The starting design is a 114-residue nanobody set against large subunit ribosomal protein L7A from Eubacteriaceae. Its CDR2 lies along the target's N-terminal segment and a hydrophobic patch, while CDR3 and several framework residues add charged and polar contacts. Every structure and binding outcome here comes from computation, not experiment.

Target: MLNKLGCSKNRVVGFKQTRKAIQEGRAKVVFLAKDVEKNLLEKIEELCKINNVELIYITTMKELGKACNIDVKAACAALIYDK

Starting nanobody: QVQLQESGGGLVQAGGSLRLSCAASGSITSKNAMGWYRQAPGKQREFVAISFKDILVYAGSVKGRFTISRDNAKNTVYLQMNSLEPEDTAVYYCNVQKGRDEYWGQGTQVTVSA

Structure prediction before any mutation:
Amino acid sequence: MLNKLGCSKNRVVGFKQTRKAIQEGRAKVVFLAKDVEKNLLEKIEELCKINNVELIYITTMKELGKACNIDVKAACAALIYDK
Amino acid sequence: QVQLQESGGGLVQAGGSLRLSCAASGSITSKNAMGWYRQAPGKQREFVAISFKDILVYAGSVKGRFTISRDNAKNTVYLQMNSLEPEDTAVYYCNVQKGRDEYWGQGTQVTVSA
């Protein structure tokens, strides 16, 4: 069973959903686009650090959106643990 | 400060396989994410796979056909590409992260003919 950003069953996308997943302990790993606004970048970095969640950068929001298989840019996303 | 050397690209018929390699020089450990992106002519670069510690992540587009692996003794990441399709034709780039810093290889061409 592979971890796939492109499958909505296995991940969440966007700041609100990613923050919620981190805080609820559901995030296996977080992806963060480097070309987001600095405040958002720092907020997600801090959330991951505080909650001991692994963080991987993706160069741009366009690339992350495409990896998530959505028609729009994505600032961040998280892979979710299976229940 | 990190240099990346890709190899293993080439021409292959649809249904075939290739194994890409990327050797990293410099201070790289298993705590640094290593992975692969690809870019077809006239298209935007896209994420393919990444290896970070014990976590392996794949783009949905590779449908379990690709396997990323890592030899920490050689600081080398591999991409085993099976069941190749013409749509996989692209330049494949190795990527390494140290914190926010990213390092890229020069790319290796993969061409899949019908």

Numbering is sequential along each chain, not by an antibody scheme.

## Round 1: Y58I

Binder Y58, in CDR2, rests against target L2 and shares a backbone hydrogen bond with target N3. What does Y58I do to binding?

It improves predicted binding and becomes the running best. Isoleucine keeps both contacts, reaches target K4 and adds a backbone bond to target L5. Its β-branched shape probably favors an extended backbone that pairs well with the target's N-terminal segment.

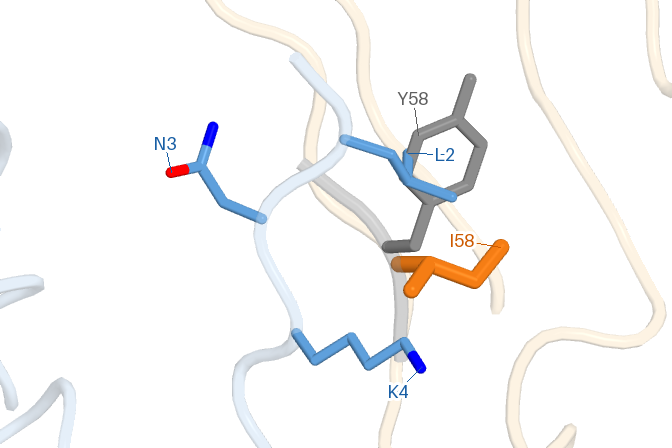
Y58I beside target L2, N3 and K4, with the old side chain gray, the new one orange and target residues blue. These views use one predicted model apiece and draw its polar contacts as dashes; some don't hold up in repeat predictions, and the text doesn't count them.

## Round 2: V57H

Binder V57, also in CDR2, sits against target F31 and L79. Is V57H deleterious to binding?

Yes, severely so in the prediction. The complex cannot be modelled reliably, so the new contacts are unknown. A polar ring may be a poor match for this hydrophobic patch.

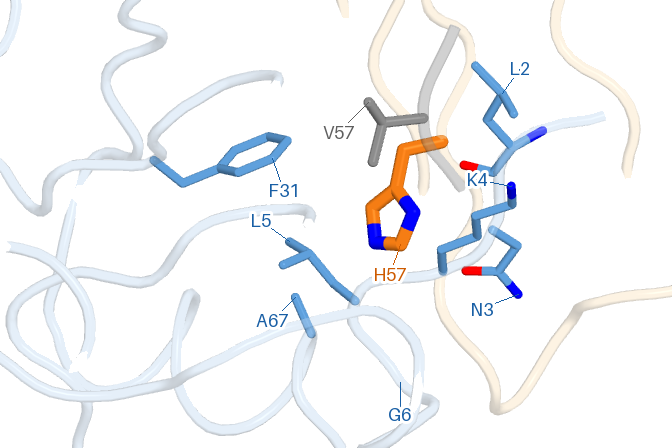
V57H among target L2 through G6, F31 and A67.

## Round 3: E102R

In CDR3, binder E102 forms a salt bridge with target K34 and a hydrogen bond with target T59. Is binding gained or reduced with E102R?

Predicted binding is greatly reduced, and no dependable pose emerges. Reversing the charge likely turns attraction to target K34 into repulsion.

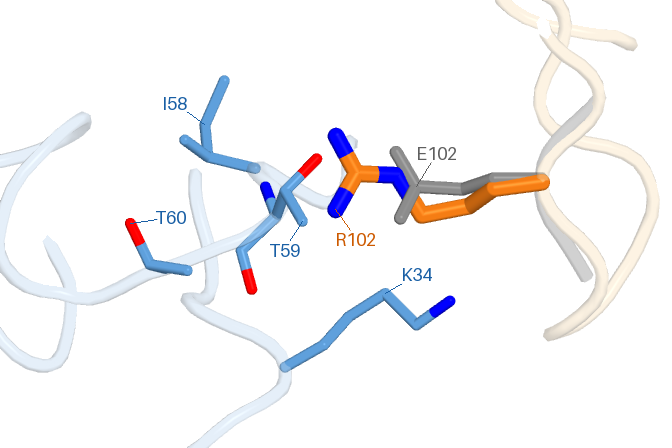
E102R laid onto the earlier design's pose, near target K34, I58, T59 and T60.

## Round 4: R100A

Binder R100, in CDR3, forms a salt bridge with target E45, lies against target Y57 and has a backbone hydrogen bond to target K34. How does R100A affect binding?

It impairs predicted binding. Alanine only grazes target K34, and losing both the charge pair and the contact with the aromatic ring is the likely cost.

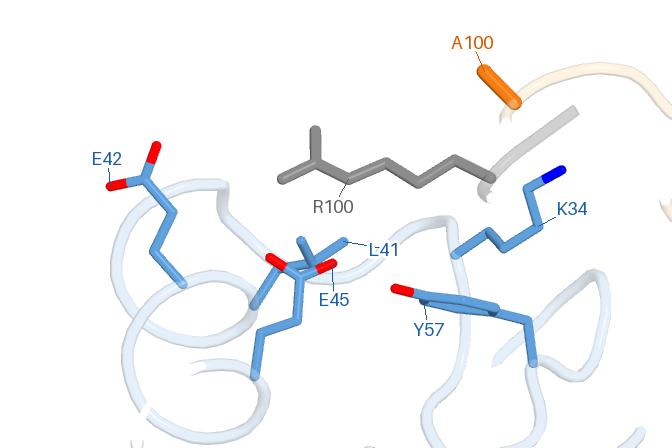
R100A with target K34, L41, E45 and Y57.

## Round 5: L56I

Binder L56, in CDR2, touches target L2 and hydrogen-bonds through its backbone to target N3. Is L56I harmful to binding?

Yes, it is predicted to be. Isoleucine still meets target L2, but the bonds to N3 disappear, as do contacts with target I56, I58 and K66. Branching nearer the backbone may shift how CDR2 sits.

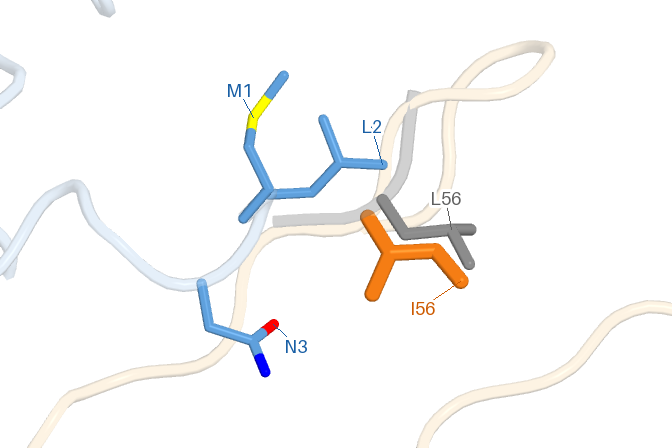
L56I beside target M1, L2 and N3.

## Round 6: L56F

Is binding gained or reduced when L56F replaces the same binder leucine, next to target L2 and N3, with an aromatic residue?

Reduced, by prediction. Phenylalanine adds contact and a backbone bond with target M1, but binder I58 loses its hold on target K4 and L5. The ring seems to secure one end of the segment at the other's expense.

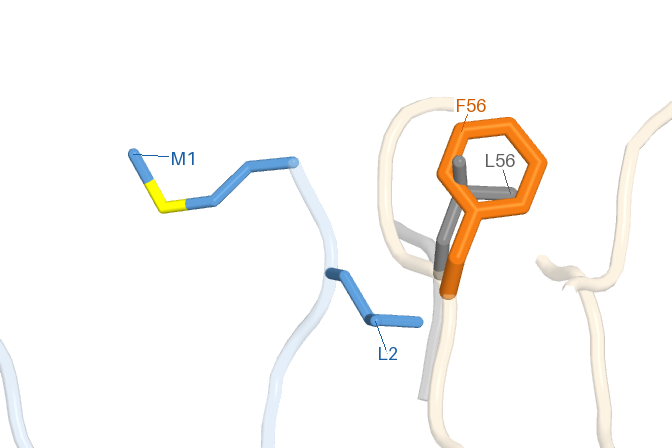
L56F beside target M1 and L2.

## Round 7: K53R

Binder K53, in CDR2, lies against target E54 and forms a salt bridge with it. What does K53R do to binding?

It sharply impairs computed binding. The salt bridge survives, but the close packing goes, along with contacts to target I56 and K66 and a hydrogen bond from binder L56 to target N3. Charge alone is apparently not enough.

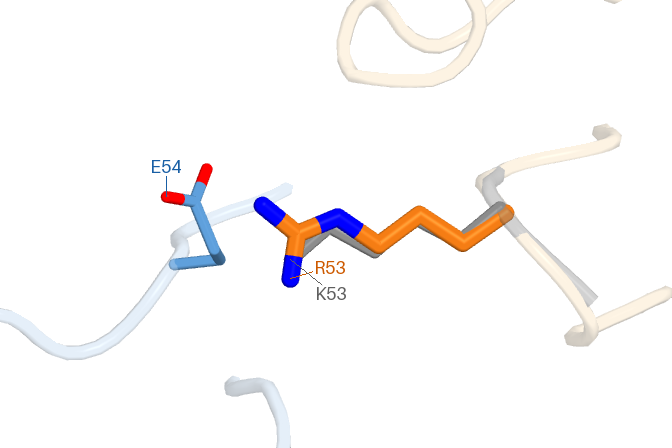
K53R at target E54, with the old binder laid onto the new pose.

## Round 8: V57F

Is V57F, which enlarges the binder side chain facing target F31 and L79, deleterious to binding?

Yes, modelled binding weakens. The ring keeps both contacts and reaches target N3 and K4, but binder I58 loses its backbone bonds to target N3 and L5. The extra bulk probably pries the paired backbones apart.

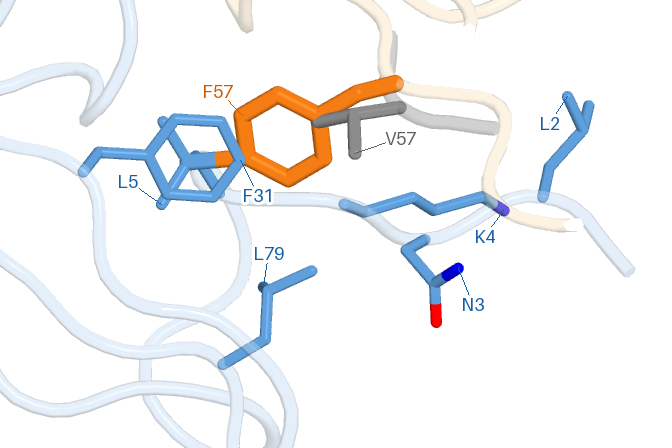
V57F among target L2 through L5, F31 and L79.

## Round 9: E102D

E102D shortens the binder's acidic side chain that engages target K34 and T59. Is binding gained or reduced?

Gained, in the prediction, so Y58I/E102D becomes the running best. Aspartate keeps the salt bridge to target K34 and gives up the hydrogen bond to T59, while binder T67 now touches target L2. A shorter chain may hold the charge pair with less loss of flexibility, though the contacts do not settle the reason.

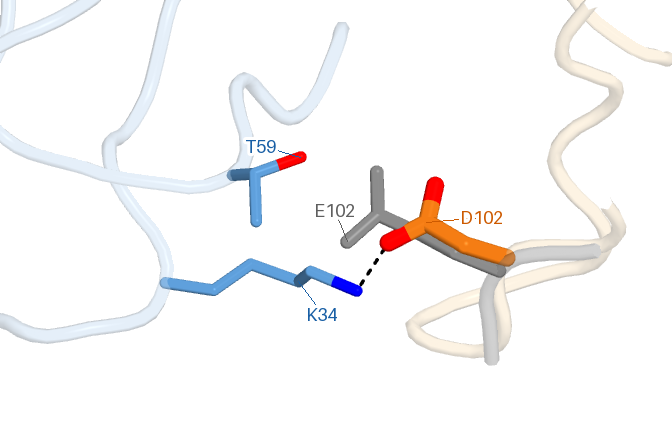
E102D with target K34 and T59.

## Round 10: I58F

Binder I58 touches target L2 and K4 and pairs with the backbone of target N3 and L5. How does I58F affect binding?

It greatly impairs predicted binding. Phenylalanine meets target L2 and N3 but makes neither backbone bond, and framework contacts with target K62 and K66 vanish. The ring may tilt the whole binder.

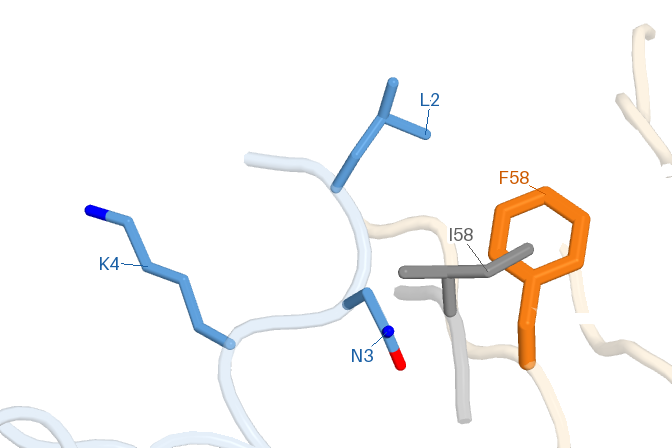
I58F beside target L2, N3 and K4.

## Round 11: L56S

L56S puts a small polar residue where the binder's leucine covers target L2 and bonds to target N3. Is it deleterious?

Yes, expected binding falls steeply. Serine retains a backbone bond to target N3, but neither it nor binder I58 touches target L2, and binder I58 loses its own bond to N3. Leucine's hydrophobic contact probably helps hold this segment in place.

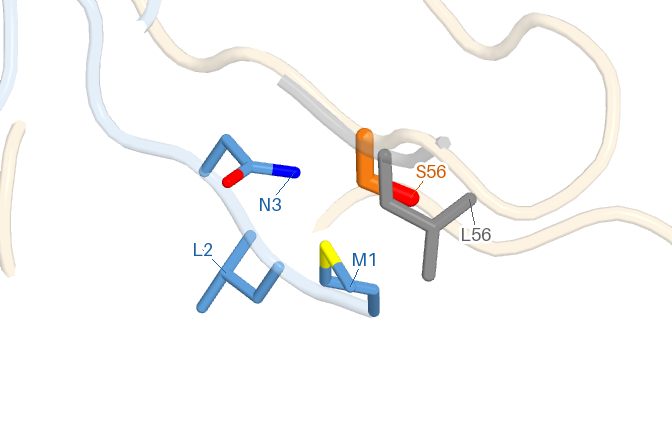
L56S beside target M1, L2 and N3.

## Round 12: R100H

In the running best, binder R100 touches target L41 as well as K34, E45 and Y57. Is binding gained or reduced with R100H?

Computed binding is reduced. Histidine keeps the backbone bond to target K34 and hydrogen-bonds to E45 and Y57, but lacks the salt bridge and misses L41. These hydrogen bonds seem an incomplete substitute for arginine's charge and reach.

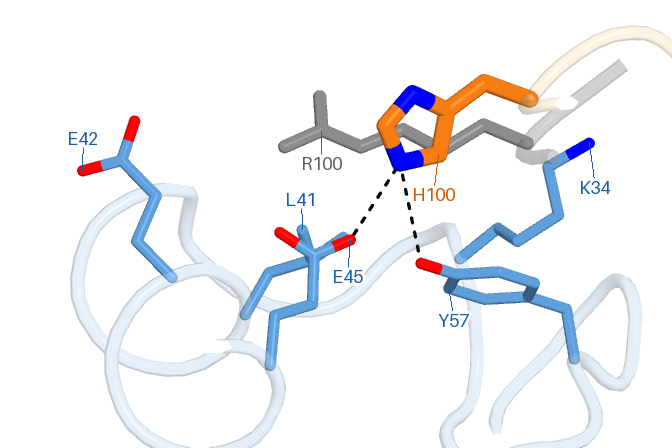
R100H with target K34, L41, E45 and Y57.

## Round 13: I58L

I58L moves the branch point of the binder side chain that touches target L2 and K4. What does it do to binding?

It impairs modelled binding. Leucine preserves the contact with target L2 and the backbone bonds to N3 and L5, but loses K4. Shape appears to matter here even at equal size.

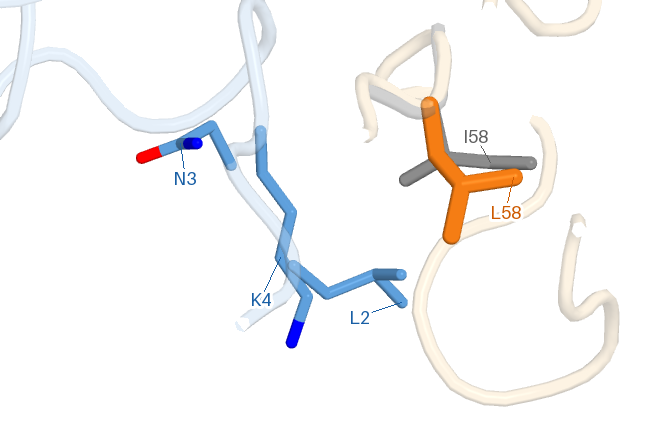
I58L beside target L2, N3 and K4.

## Round 14: I58Y

I58Y restores the binder's original tyrosine alongside target L2 through L5, now with E102D present. Is that harmful to binding?

Yes, the predicted loss is large. Tyrosine only brushes target L2, and the framework loses its salt bridge to target E63 and contacts with K62 and K66. As round 1 suggests, isoleucine probably supports the backbone pairing better.

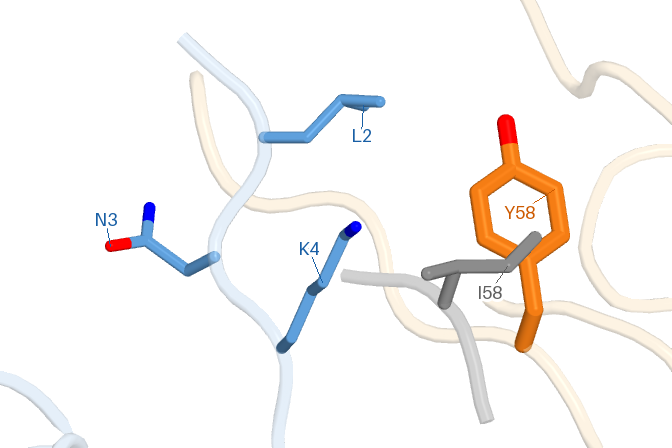
I58Y beside target L2, N3 and K4.

## Round 15: K53R

Binder K53 still lies against target E54 in a salt bridge. Is binding gained or reduced with K53R now that the running best carries E102D?

It is again greatly reduced in the prediction. This time arginine keeps both packing and salt bridge, yet binder Y37 loses its hydrogen bonds to target T59, and binder L56 loses one to target N3. The local contacts do not explain the drop.

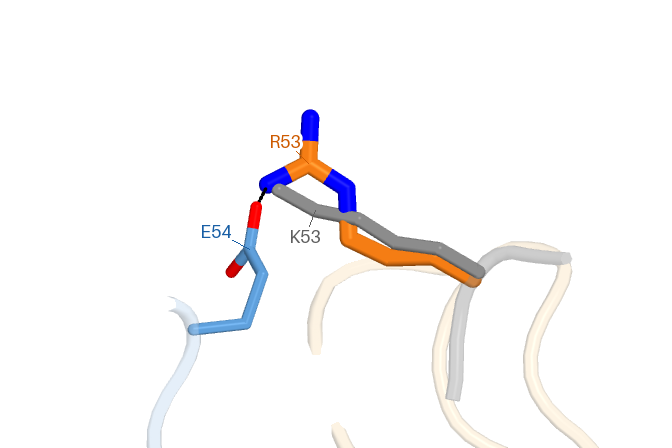
K53R at target E54.

## Round 16: I58W

How does binding respond to I58W, which swaps the binder isoleucine against target L2 and K4 for tryptophan?

Predicted binding is far weaker. Tryptophan keeps the same partners and backbone bonds, and only the contact between binder T67 and target L2 is lost. That hardly explains so large a fall, though every aromatic tried here trails isoleucine.

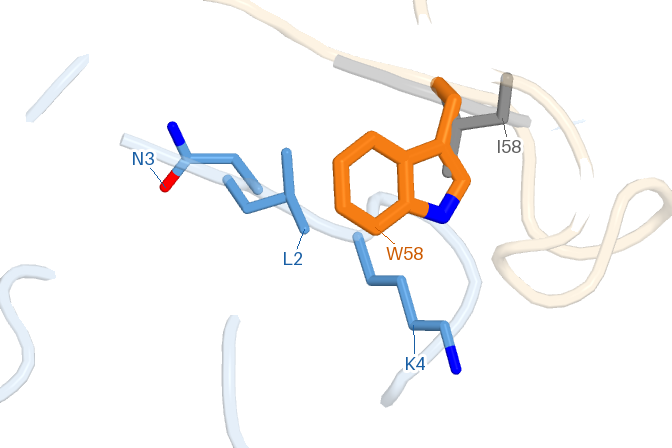
I58W beside target L2, N3 and K4.

## Round 17: R100W

Binder R100 stretches across target L41 and Y57 and pairs with target E45. Is R100W deleterious to binding?

Yes, strongly so by computation, and the binder can no longer be placed with confidence. A rigid, uncharged indole cannot form the salt bridge and may also be too broad for the site.

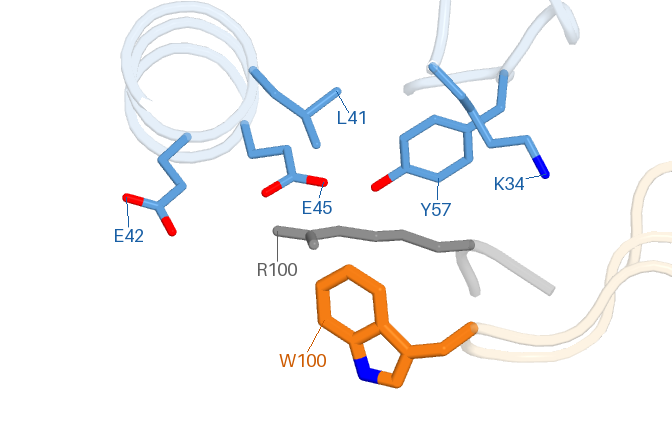
R100W laid onto the earlier design's pose, near target K34, L41, E45 and Y57.

## Round 18: R100N

Is binding gained or reduced with R100N, which puts a short amide in place of the binder arginine that reaches target L41, E45 and Y57?

Reduced, according to the prediction. Like alanine, asparagine makes only faint contact with target K34. Polarity without length or charge seems insufficient.

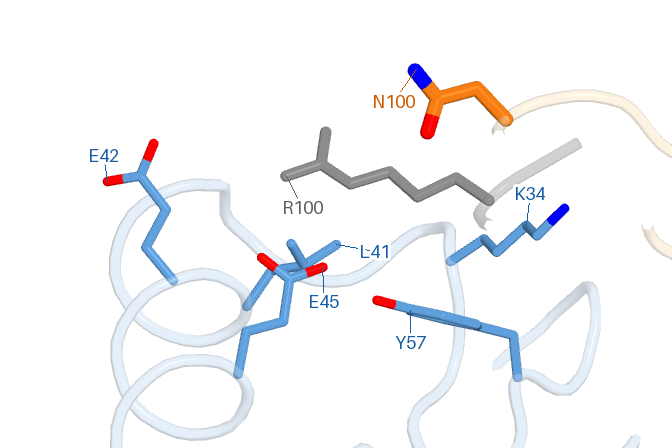
R100N with target K34, L41, E45 and Y57.

## Round 19: A59F

Binder A59, in CDR2, rests on target A67. What does A59F do to binding?

It impairs predicted binding. Phenylalanine adds contacts with target L5 and F31, but backbone bonds break between binder I58 and target L5 and between binder G60 and target A67. As with V57F, added hydrophobic contact apparently fails to repay lost backbone pairing.

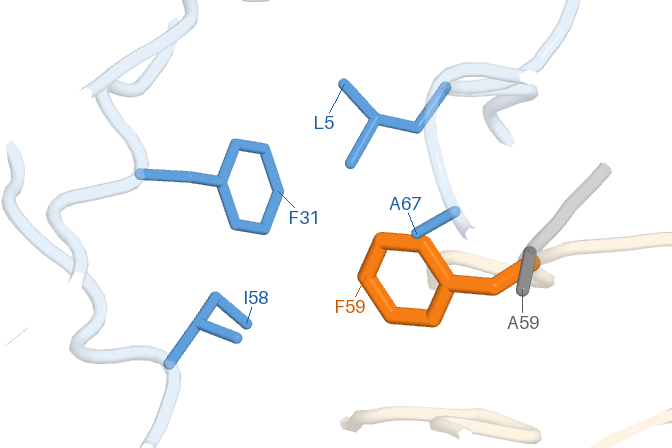
A59F among target L5, F31, I58 and A67.

## What does this target want from a binder?

The best design overall is Y58I/E102D, which has a confidently modelled interface and is predicted to bind far better than the start.

Its sequence: QVQLQESGGGLVQAGGSLRLSCAASGSITSKNAMGWYRQAPGKQREFVAISFKDILVIAGSVKGRFTISRDNAKNTVYLQMNSLEPEDTAVYYCNVQKGRDDYWGQGTQVTVSA

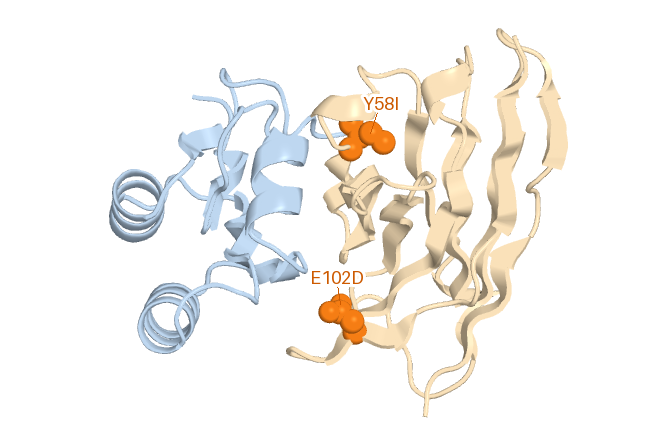
The whole final complex, with the target pale blue, the binder pale orange and the Y58I/E102D side chains as orange spheres.

The predictions favor a CDR2 that pairs its backbone with target N3 and L5. On the binder, that means leucine at 56 against target L2, compact valine at 57 against target F31, β-branched isoleucine at 58 and small alanine at 59 against target A67.

They also favor charges matched in both sign and shape: binder K53 for target E54, the long binder R100 for target E45 and nearby L41 and Y57, and the short binder D102 for target K34. Binder F47, I50, F52 and I55 supply further hydrophobic contact, and Y37, R45 and Q97 add polar bonds, though no round tests them.

The predictions argue against aromatic bulk at binder positions 56 through 59, polar replacements at 56 or 57, losing the charge at 100 and reversing it at 102. Even conservative mutations such as K53R, L56I and I58L weaken computed binding, so each change is best judged by its effect on the whole interface.